# Reshaping a nanobody against a PemK-like protein

The target, a PemK-like protein from Bacillota: MDLEIGQVISARIRFNNFGLKSSSKHPYLIVGIDEELRTVEIAQLDSLQGKEYKAAMRCNKVIFCDEPIETVIDRDSYVQLDNTFRVELYDGLTRYRRQTDKLSEEKLKDVLKSYRSYHEVHHIDENKQVYMDRGEFENLQNT

The starting nanobody, numbered sequentially rather than by an antibody scheme: QVQLQESGGGLVQPGGSLRLSCAASGTINSMYVAGWYRQAPGKERELVASIINPSKLRYAESVEGRFTISRDNVKNTLYLQMNSLKPEDTAMYYCRDSFRNSWGQGTQVTVSS

Predicted complex (target, then binder):
């Protein structure tokens, strides 16, 4: 029942180190889990519907919902490679999982490759280098 | 792409101190998720200390209170201050940029009684 890379969590988060936070739950793809650092690395997901121009942006990676049919997303989507966050790894974090299924293996491998390649050549501003410990993360869910 | 170079290792007596440095270079060289690891002969590599964003520090139980991790963002340098060294601290010490999964070549620390 542990969290796995390729699962999706639905949560409210803090977006930057100036205190900007989400007003509603949003889906995030798990792109990394580090047991030694006790961190879960997540990247923002969005629907392509009505936003097809996003597919051409280098900071976005498209995930089509079919071939194979995905269960963890219900429509064509994109991962925002430049909107990434870290959360403390703790047992209760599984409550926010959209479901236990993962993105299909081949699409997940492709997304992870794009994610790591993007960050080999792009800097994340210090104000967007976000870490939320368990206490902060749980509090955000109750507001 | 980040390139990491450790320095500051050496031979020291028990109770002594050393300061390890890890200089980051390359086009994209900032390290916001980083740490020090060590590997003693015949043992698995272990996390010694990590830093995530300036305010989140974590230490292995065996070094807590004796070692201090810090980062100089202007110099893009990660430090490990090691005090009250013990023979058990003898190992090759590695710097890691955990976000990019980049490793330095290591610096040897030897604490001999």
């Amino acid at each position: 029942m542990d969290l796995e890379i390729g699962q999706v969590i639905s949560a409210r988060i803090r977006f930057n180190n100036f205190g900007l936070k989400s007003s509603s739950k949003h889906p995030y793809l798990i792109v990394g889990i580090d047991e030694e650092l006790r961190t879960v690395e997540i990247a923002q997901l969005d629907s392509l519907q009505g936003k097809e121009y996003k597919a051409a942006m280098r900071c976005n990676k498209v995930i089509f919902c079919d071939e194979p049919i995905e269960t963890v997303i219900d429509r064509d989507s994109y991962v925002q490679l430049d909107n990434t966050f870290r959360v403390e790894l703790y047992d209760g974090l599984t409550r926010y999982r959209r479901q236990t299924d993962k993105l299909s293996e081949e699409k997940l491998k492709d997304v992870l490759k794009s994610y790591r390649s993007y960050h080999e050549v792009h800097h994340i501003d210090e104000n967007k280098q976000v870490y939320m410990d368990r206490g902060e993360f749980e509090n955000l869910q109750n507001t | 792409q980040v390139q990491l170079q450790e320095s500051g290792g050496g031979l020291v007596q028990p109770g002594g101190s050393l300061r390890l440095s890890c200089a980051a270079s390359g086009t994209i060289n900032s390290m916001y998720v980083a740490g020090w690891y060590r590997q003693a002969p015949g043992k698995e590599r272990e996390l010694v200390a990590s830093i995530i964003n300036p305010s989140k520090l974590r230490y292995a139980e065996s070094v807590e209170g004796r070692f201090t991790i810090s980062r100089d963002n202007v110099k893009n340098t990660l430090y490990l201050q090691m005090n009250s060294l013990k023979p058990e601290d003898t190992a090759m010490y590695y710097c890691r940029d955990s976000f990019r999964n980049s490793w330095g070549q290591g610096t040897q620390v030897t604490v001999s009684s």

All structures and binding changes here are computed, not measured, and reflect how a structure prediction model rates each variant's interface.

1. Changing arginine 58 to tyrosine gives a variant that scores far below the starting design, our first incumbent. In CDR2, Arg58 lies against the target's Arg38, so removing a positive charge might seem helpful. Yet the model cannot place the variant reliably, perhaps because a rigid ring fits poorly where a flexible chain did.

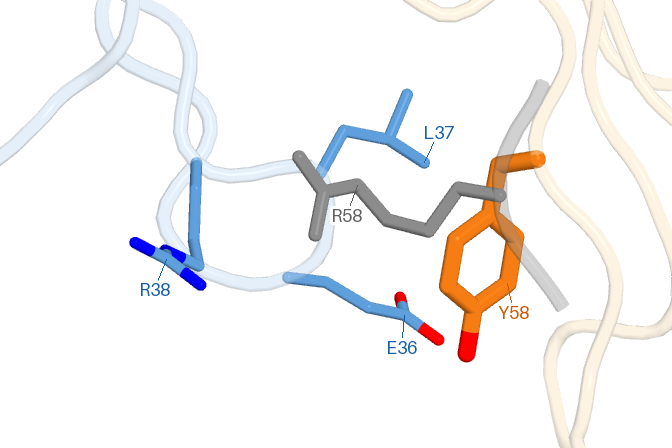
Arginine 58 to tyrosine near the target's Glu36, Leu37 and Arg38, with the old side chain gray, the new one orange and target residues blue. These views use one predicted model apiece and draw its polar contacts as dashes; the text follows the consensus of the predictions, so the two can differ.

2. With serine 50 changed to leucine, the nanobody is predicted to bind much more weakly. This CDR2 serine only grazes the target's Leu37. Leucine could in principle add hydrophobic contact, but no dependable complex emerges, hinting that space is limited.

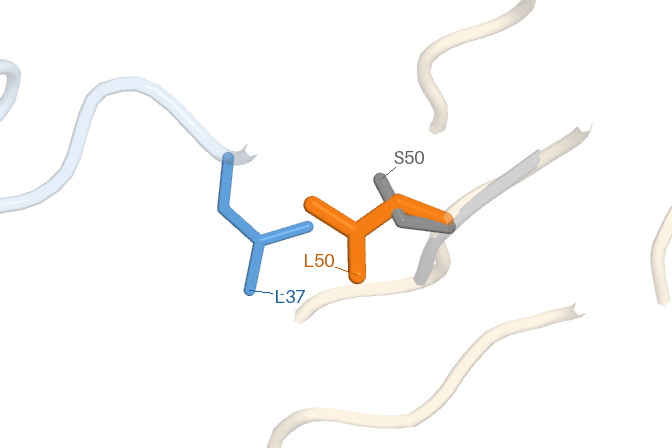
Serine 50 to leucine, overlaid on the earlier pose beside the target's Leu37.

3. Four changes come together: isoleucine 28 to asparagine, tyrosine 32 to phenylalanine, lysine 56 to tyrosine and arginine 58 to lysine. The variant scores below the incumbent. The original residues meet the target's Val121 and His123, Ile124 and Gln129, Tyr131, and Arg38, respectively. The new docking is uncertain, and no single change can be blamed.

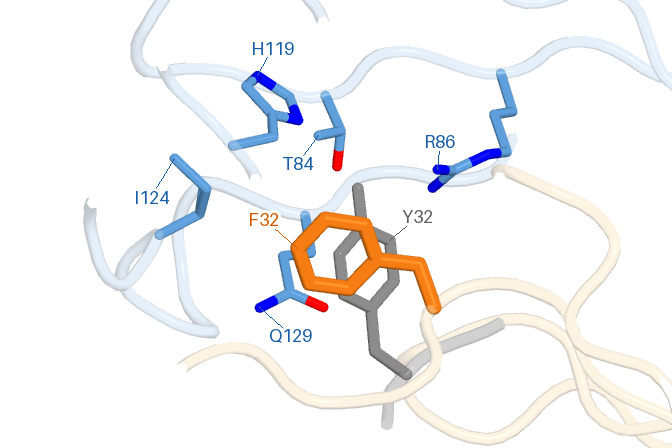
Tyrosine 32 to phenylalanine, with the target's Arg86, His119, Ile124 and Gln129.

4. Arginine 96 to leucine, in CDR3, is predicted to weaken binding sharply. Arg96 forms a salt bridge with the target's Asp34, which leucine cannot do. The variant has no trustworthy pose, suggesting that this charge pair helps anchor the nanobody.

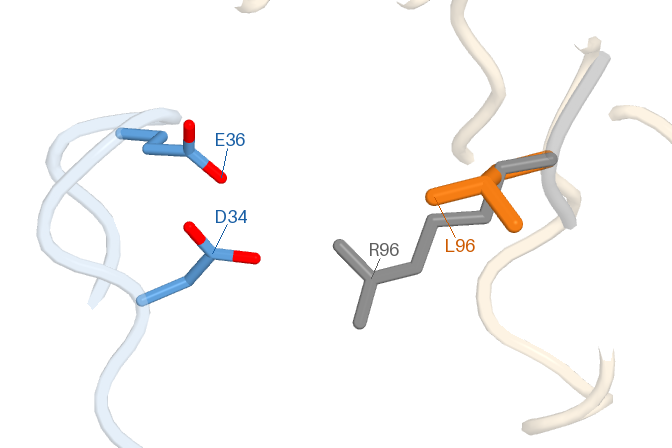
Arginine 96 to leucine, overlaid on the earlier pose near the target's Asp34 and Glu36.

5. Serine 50 to lysine scores far below the incumbent. A long, charged chain replaces a small one at the edge of the target's Leu37. Although the target's acidic Asp34 and Glu36 are nearby, the model finds no convincing arrangement.

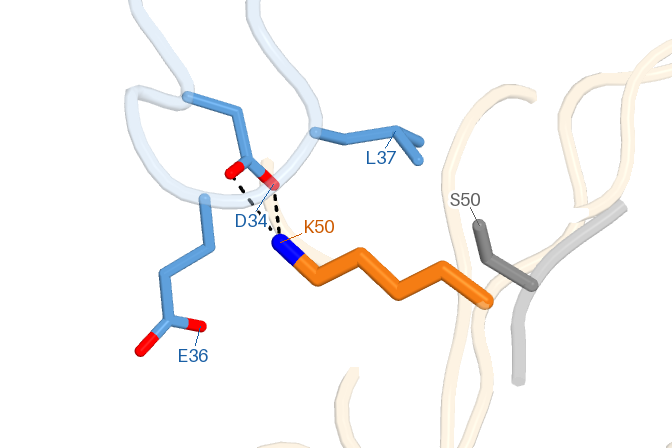
Serine 50 to lysine, with the target's Asp34, Glu36 and Leu37.

6. Changing serine 50 to tyrosine also leaves predicted binding much weaker, with the docking unresolved. Aliphatic, charged and aromatic replacements have now fared alike beside the target's Leu37. All are larger than serine, so crowding is the simplest inference.

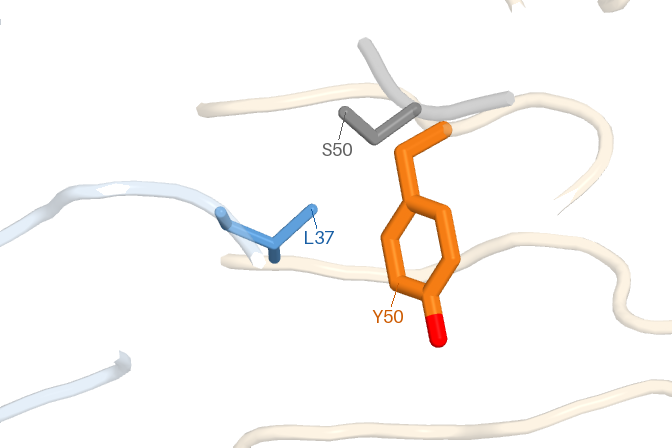
Serine 50 to tyrosine beside the target's Leu37.

7. The variant with arginine 58 changed to tryptophan falls far below the incumbent. Like tyrosine, tryptophan offers the target's Arg38 an aromatic face, and again no reliable pose results. The position appears to tolerate bulky rings poorly.

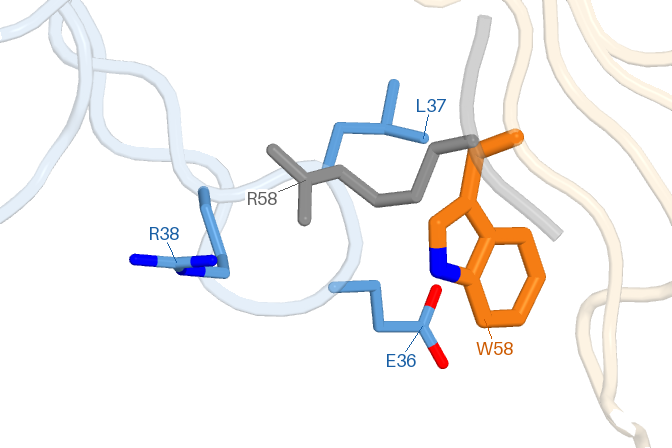
Arginine 58 to tryptophan near the target's Glu36, Leu37 and Arg38.

8. Valine 33 to isoleucine, asparagine 53 to threonine, lysine 56 to arginine and phenylalanine 99 to tyrosine are together predicted to weaken binding. In the incumbent, Val33 rests against the target's Arg86, Asn53 and Lys56 lie by its Tyr131, and Phe99 contacts its Glu41, Arg86, His119 and Ile124. The changes are conservative, but the complex becomes uncertain and their effects cannot be separated.

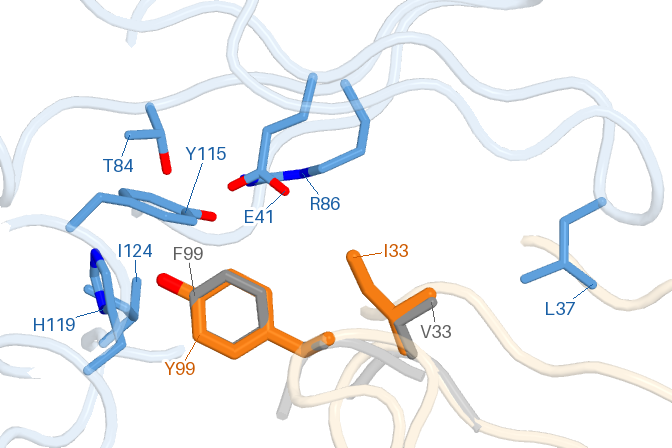
Phenylalanine 99 to tyrosine and valine 33 to isoleucine, with the target's Glu41, Arg86, His119 and Ile124.

9. Phenylalanine 99 to methionine scores below the incumbent. Methionine keeps this CDR3 position hydrophobic, but its flexible chain may fill the space by the target's Arg86, His119 and Ile124 less firmly. Without a credible pose, that remains a guess.

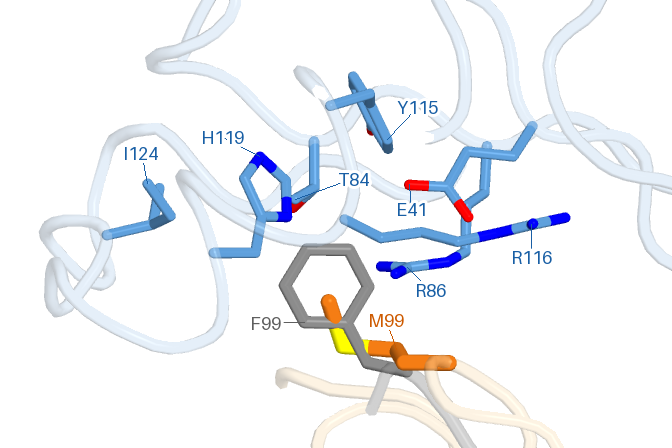
Phenylalanine 99 to methionine among the target's Glu41, Arg86, His119 and Ile124.

10. With alanine 34 changed to asparagine, the nanobody is predicted to bind far more tightly, and this variant becomes the incumbent. Ala34, in CDR1, has no consistent target contact, and Asn34 merely brushes the target's Leu37. The whole nanobody shifts, however. Its Asn29 now hydrogen bonds to the backbone of the target's His119 and His122, and its Ile28 backbone bonds to His123. Binder Gln1 loses its bond to Glu120, while Tyr32 leaves Gln129 and Phe99 leaves Glu41. The benefit probably comes through this repositioning, though the contacts do not reveal why asparagine causes it.

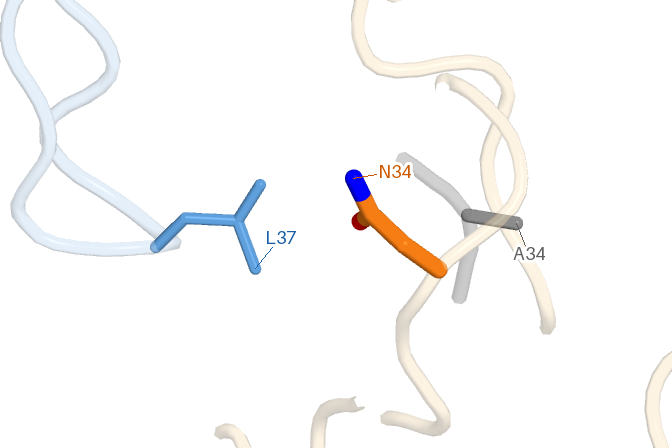
Alanine 34 to asparagine beside the target's Leu37.

11. Phenylalanine 99 to tyrosine, now on its own, scores below the new incumbent. In the shifted pose, Phe99 sits against the target's helical Tyr115, Arg116 and His119. Tyrosine keeps those contacts and adds hydrogen bonds to the backbone of Tyr115 and Arg116. The contacts do not explain the drop, although burying a hydroxyl can cost more than its bonds repay.

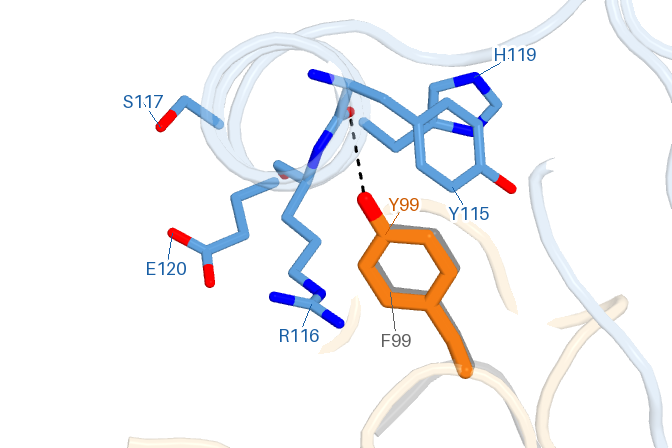
Phenylalanine 99 to tyrosine against the target's Tyr115, Arg116 and His119.

12. Serine 98 to asparagine, in CDR3, leaves predicted binding about the same. Ser98 skims the target's Asp34 and Leu37, whereas asparagine settles against Leu37. The binder's Met31 and Tyr32 gain contacts and its framework Tyr37 loses touch with the target's Glu36. With no net benefit, serine stays.

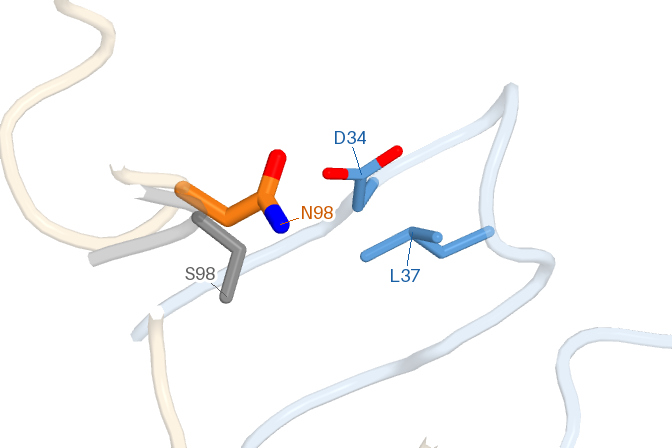
Serine 98 to asparagine near the target's Asp34 and Leu37.

13. Isoleucine 28 to threonine scores above the incumbent and is carried forward. Ile28, in CDR1, lies against the target's Val121 and His123. Threonine keeps the Val121 contact and the backbone bond to His123, and adds a hydrogen bond to the backbone of Glu120. A branched side chain with a hydroxyl plausibly suits this partly polar spot.

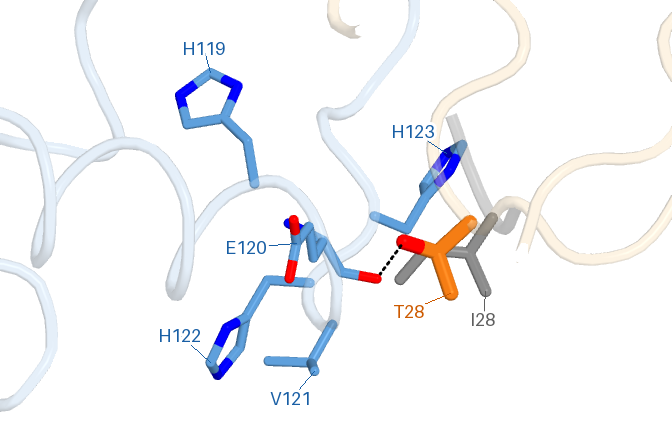
Isoleucine 28 to threonine, with the target's Glu120, Val121 and His123.

14. Changing methionine 31 to tyrosine is predicted to weaken binding. Met31, in CDR1, touches the target's Arg86, Ile124 and Gln129. Tyrosine gains a backbone hydrogen bond to Arg86 but gives up Ile124, while the binder's Thr28 loses its hold on Glu120 and Val121. With these neighbors, the ring may unsettle the loop.

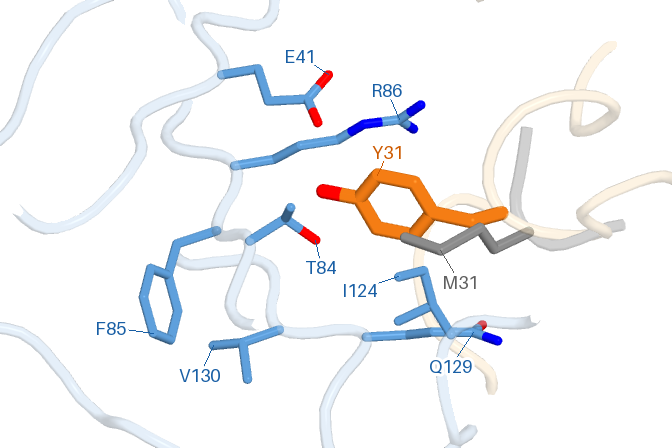
Methionine 31 to tyrosine among the target's Arg86, Ile124 and Gln129.

15. Methionine 31 to tyrosine returns alongside tyrosine 32 to phenylalanine, lysine 56 to tyrosine and phenylalanine 99 to leucine. This variant is predicted to bind more tightly and becomes the incumbent. Tyr31 now retains the target's Ile124 and Gln129 and bonds to Arg86 through both backbone and side chain. Phe32 trades hydrogen bonds with Glu41 and His119 for packing against Tyr115 and His119. Tyr56 stays on the target's Tyr131 but forfeits lysine's salt bridge to Asp133, and Leu99 keeps phenylalanine's partners on the helix.

Elsewhere, binder Ile52 gains the target's Thr39 and Arg86, and Thr27 meets Glu120 as Thr28 loses its contacts. No single change can claim the gain. Since Tyr31 alone scores lower, and Phe32 and Tyr56 appeared in a lower-scoring variant, context seems to matter.

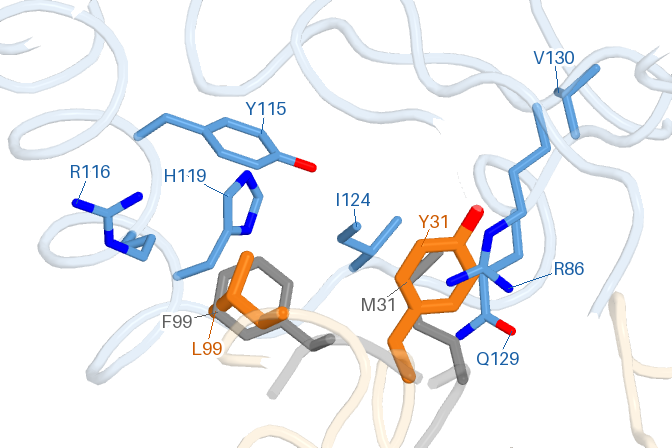
Methionine 31 to tyrosine and phenylalanine 99 to leucine, with the target's Arg86, Tyr115, Arg116, His119, Ile124 and Gln129.

16. Phenylalanine 32 to histidine scores below the incumbent. Histidine hydrogen bonds to the target's Glu41 and stays against His119, but loses Tyr115. The binder's Thr27 and Thr28 gain hydrogen bonds, while its Arg100 stops leaning on the target's Glu120. Nonpolar contact with the helix may be worth more here than the added bonds.

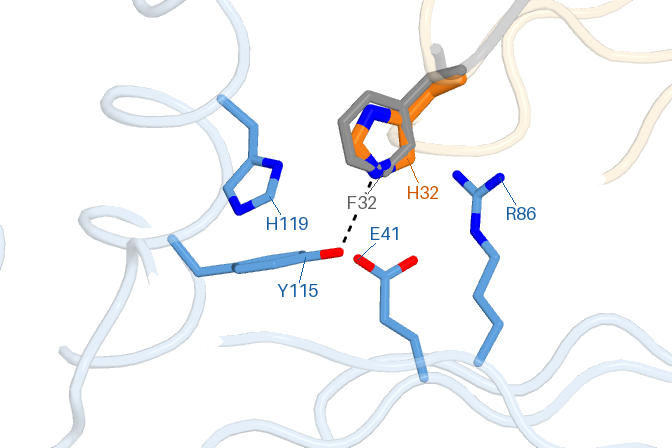
Phenylalanine 32 to histidine near the target's Glu41, Tyr115 and His119.

17. Arginine 58 to lysine scores level with the incumbent, so arginine stays. Arg58 hydrogen bonds to the backbone of the target's Leu37, close to the like-charged Arg38, whereas lysine makes only glancing contact with either. That bond seems dispensable, and a flexible, positive side chain may be all the position needs.

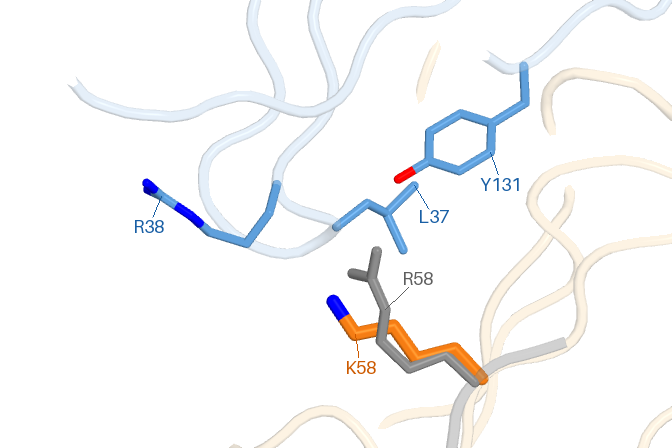
Arginine 58 to lysine, with the target's Leu37, Arg38 and Tyr131.

The best design is variant 15, which has a confidently modelled interface and is predicted to bind far more tightly than the start. It carries Thr28, Tyr31, Phe32, Asn34, Tyr56 and Leu99: QVQLQESGGGLVQPGGSLRLSCAASGTTNSYFVNGWYRQAPGKERELVASIINPSYLRYAESVEGRFTISRDNVKNTLYLQMNSLKPEDTAMYYCRDSLRNSWGQGTQVTVSS

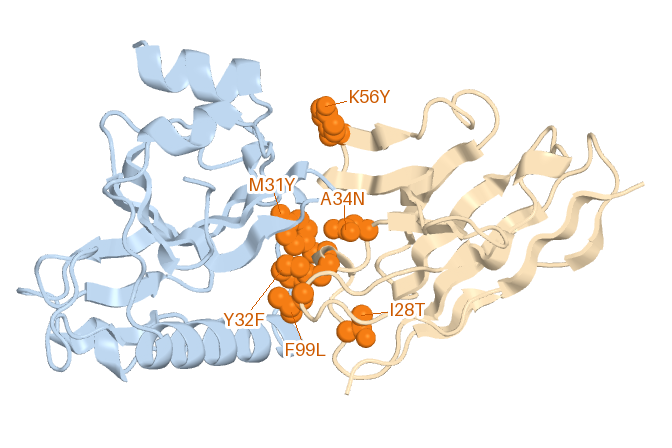
The final complex, with the target pale blue, the binder pale orange and the changed side chains as orange spheres.

For this target, the predictions favor nonpolar side chains at binder positions 32 and 99, against the helix bearing Tyr115 and His119. They favor Arg96 paired with the target's Asp34, and Asn34 in the binder, which brings the largest gain and a pose in which Asn29 bonds to the target's backbone. Threonine is preferred to isoleucine at 28, although its contacts do not persist. Binder Tyr31 reaches the target's Arg86, but is favored only together with its companion changes. Binder Ile52, Asn53 and Tyr56 cover the target's Tyr131, while Arg100 and framework Asn73 engage Glu120 and Glu126.

Judging from the starting pose, the predictions favor keeping position 50 small and avoiding aromatic rings at 58. They also disfavor methionine or tyrosine at 99 and histidine at 32, the last two despite the hydrogen bonds they add.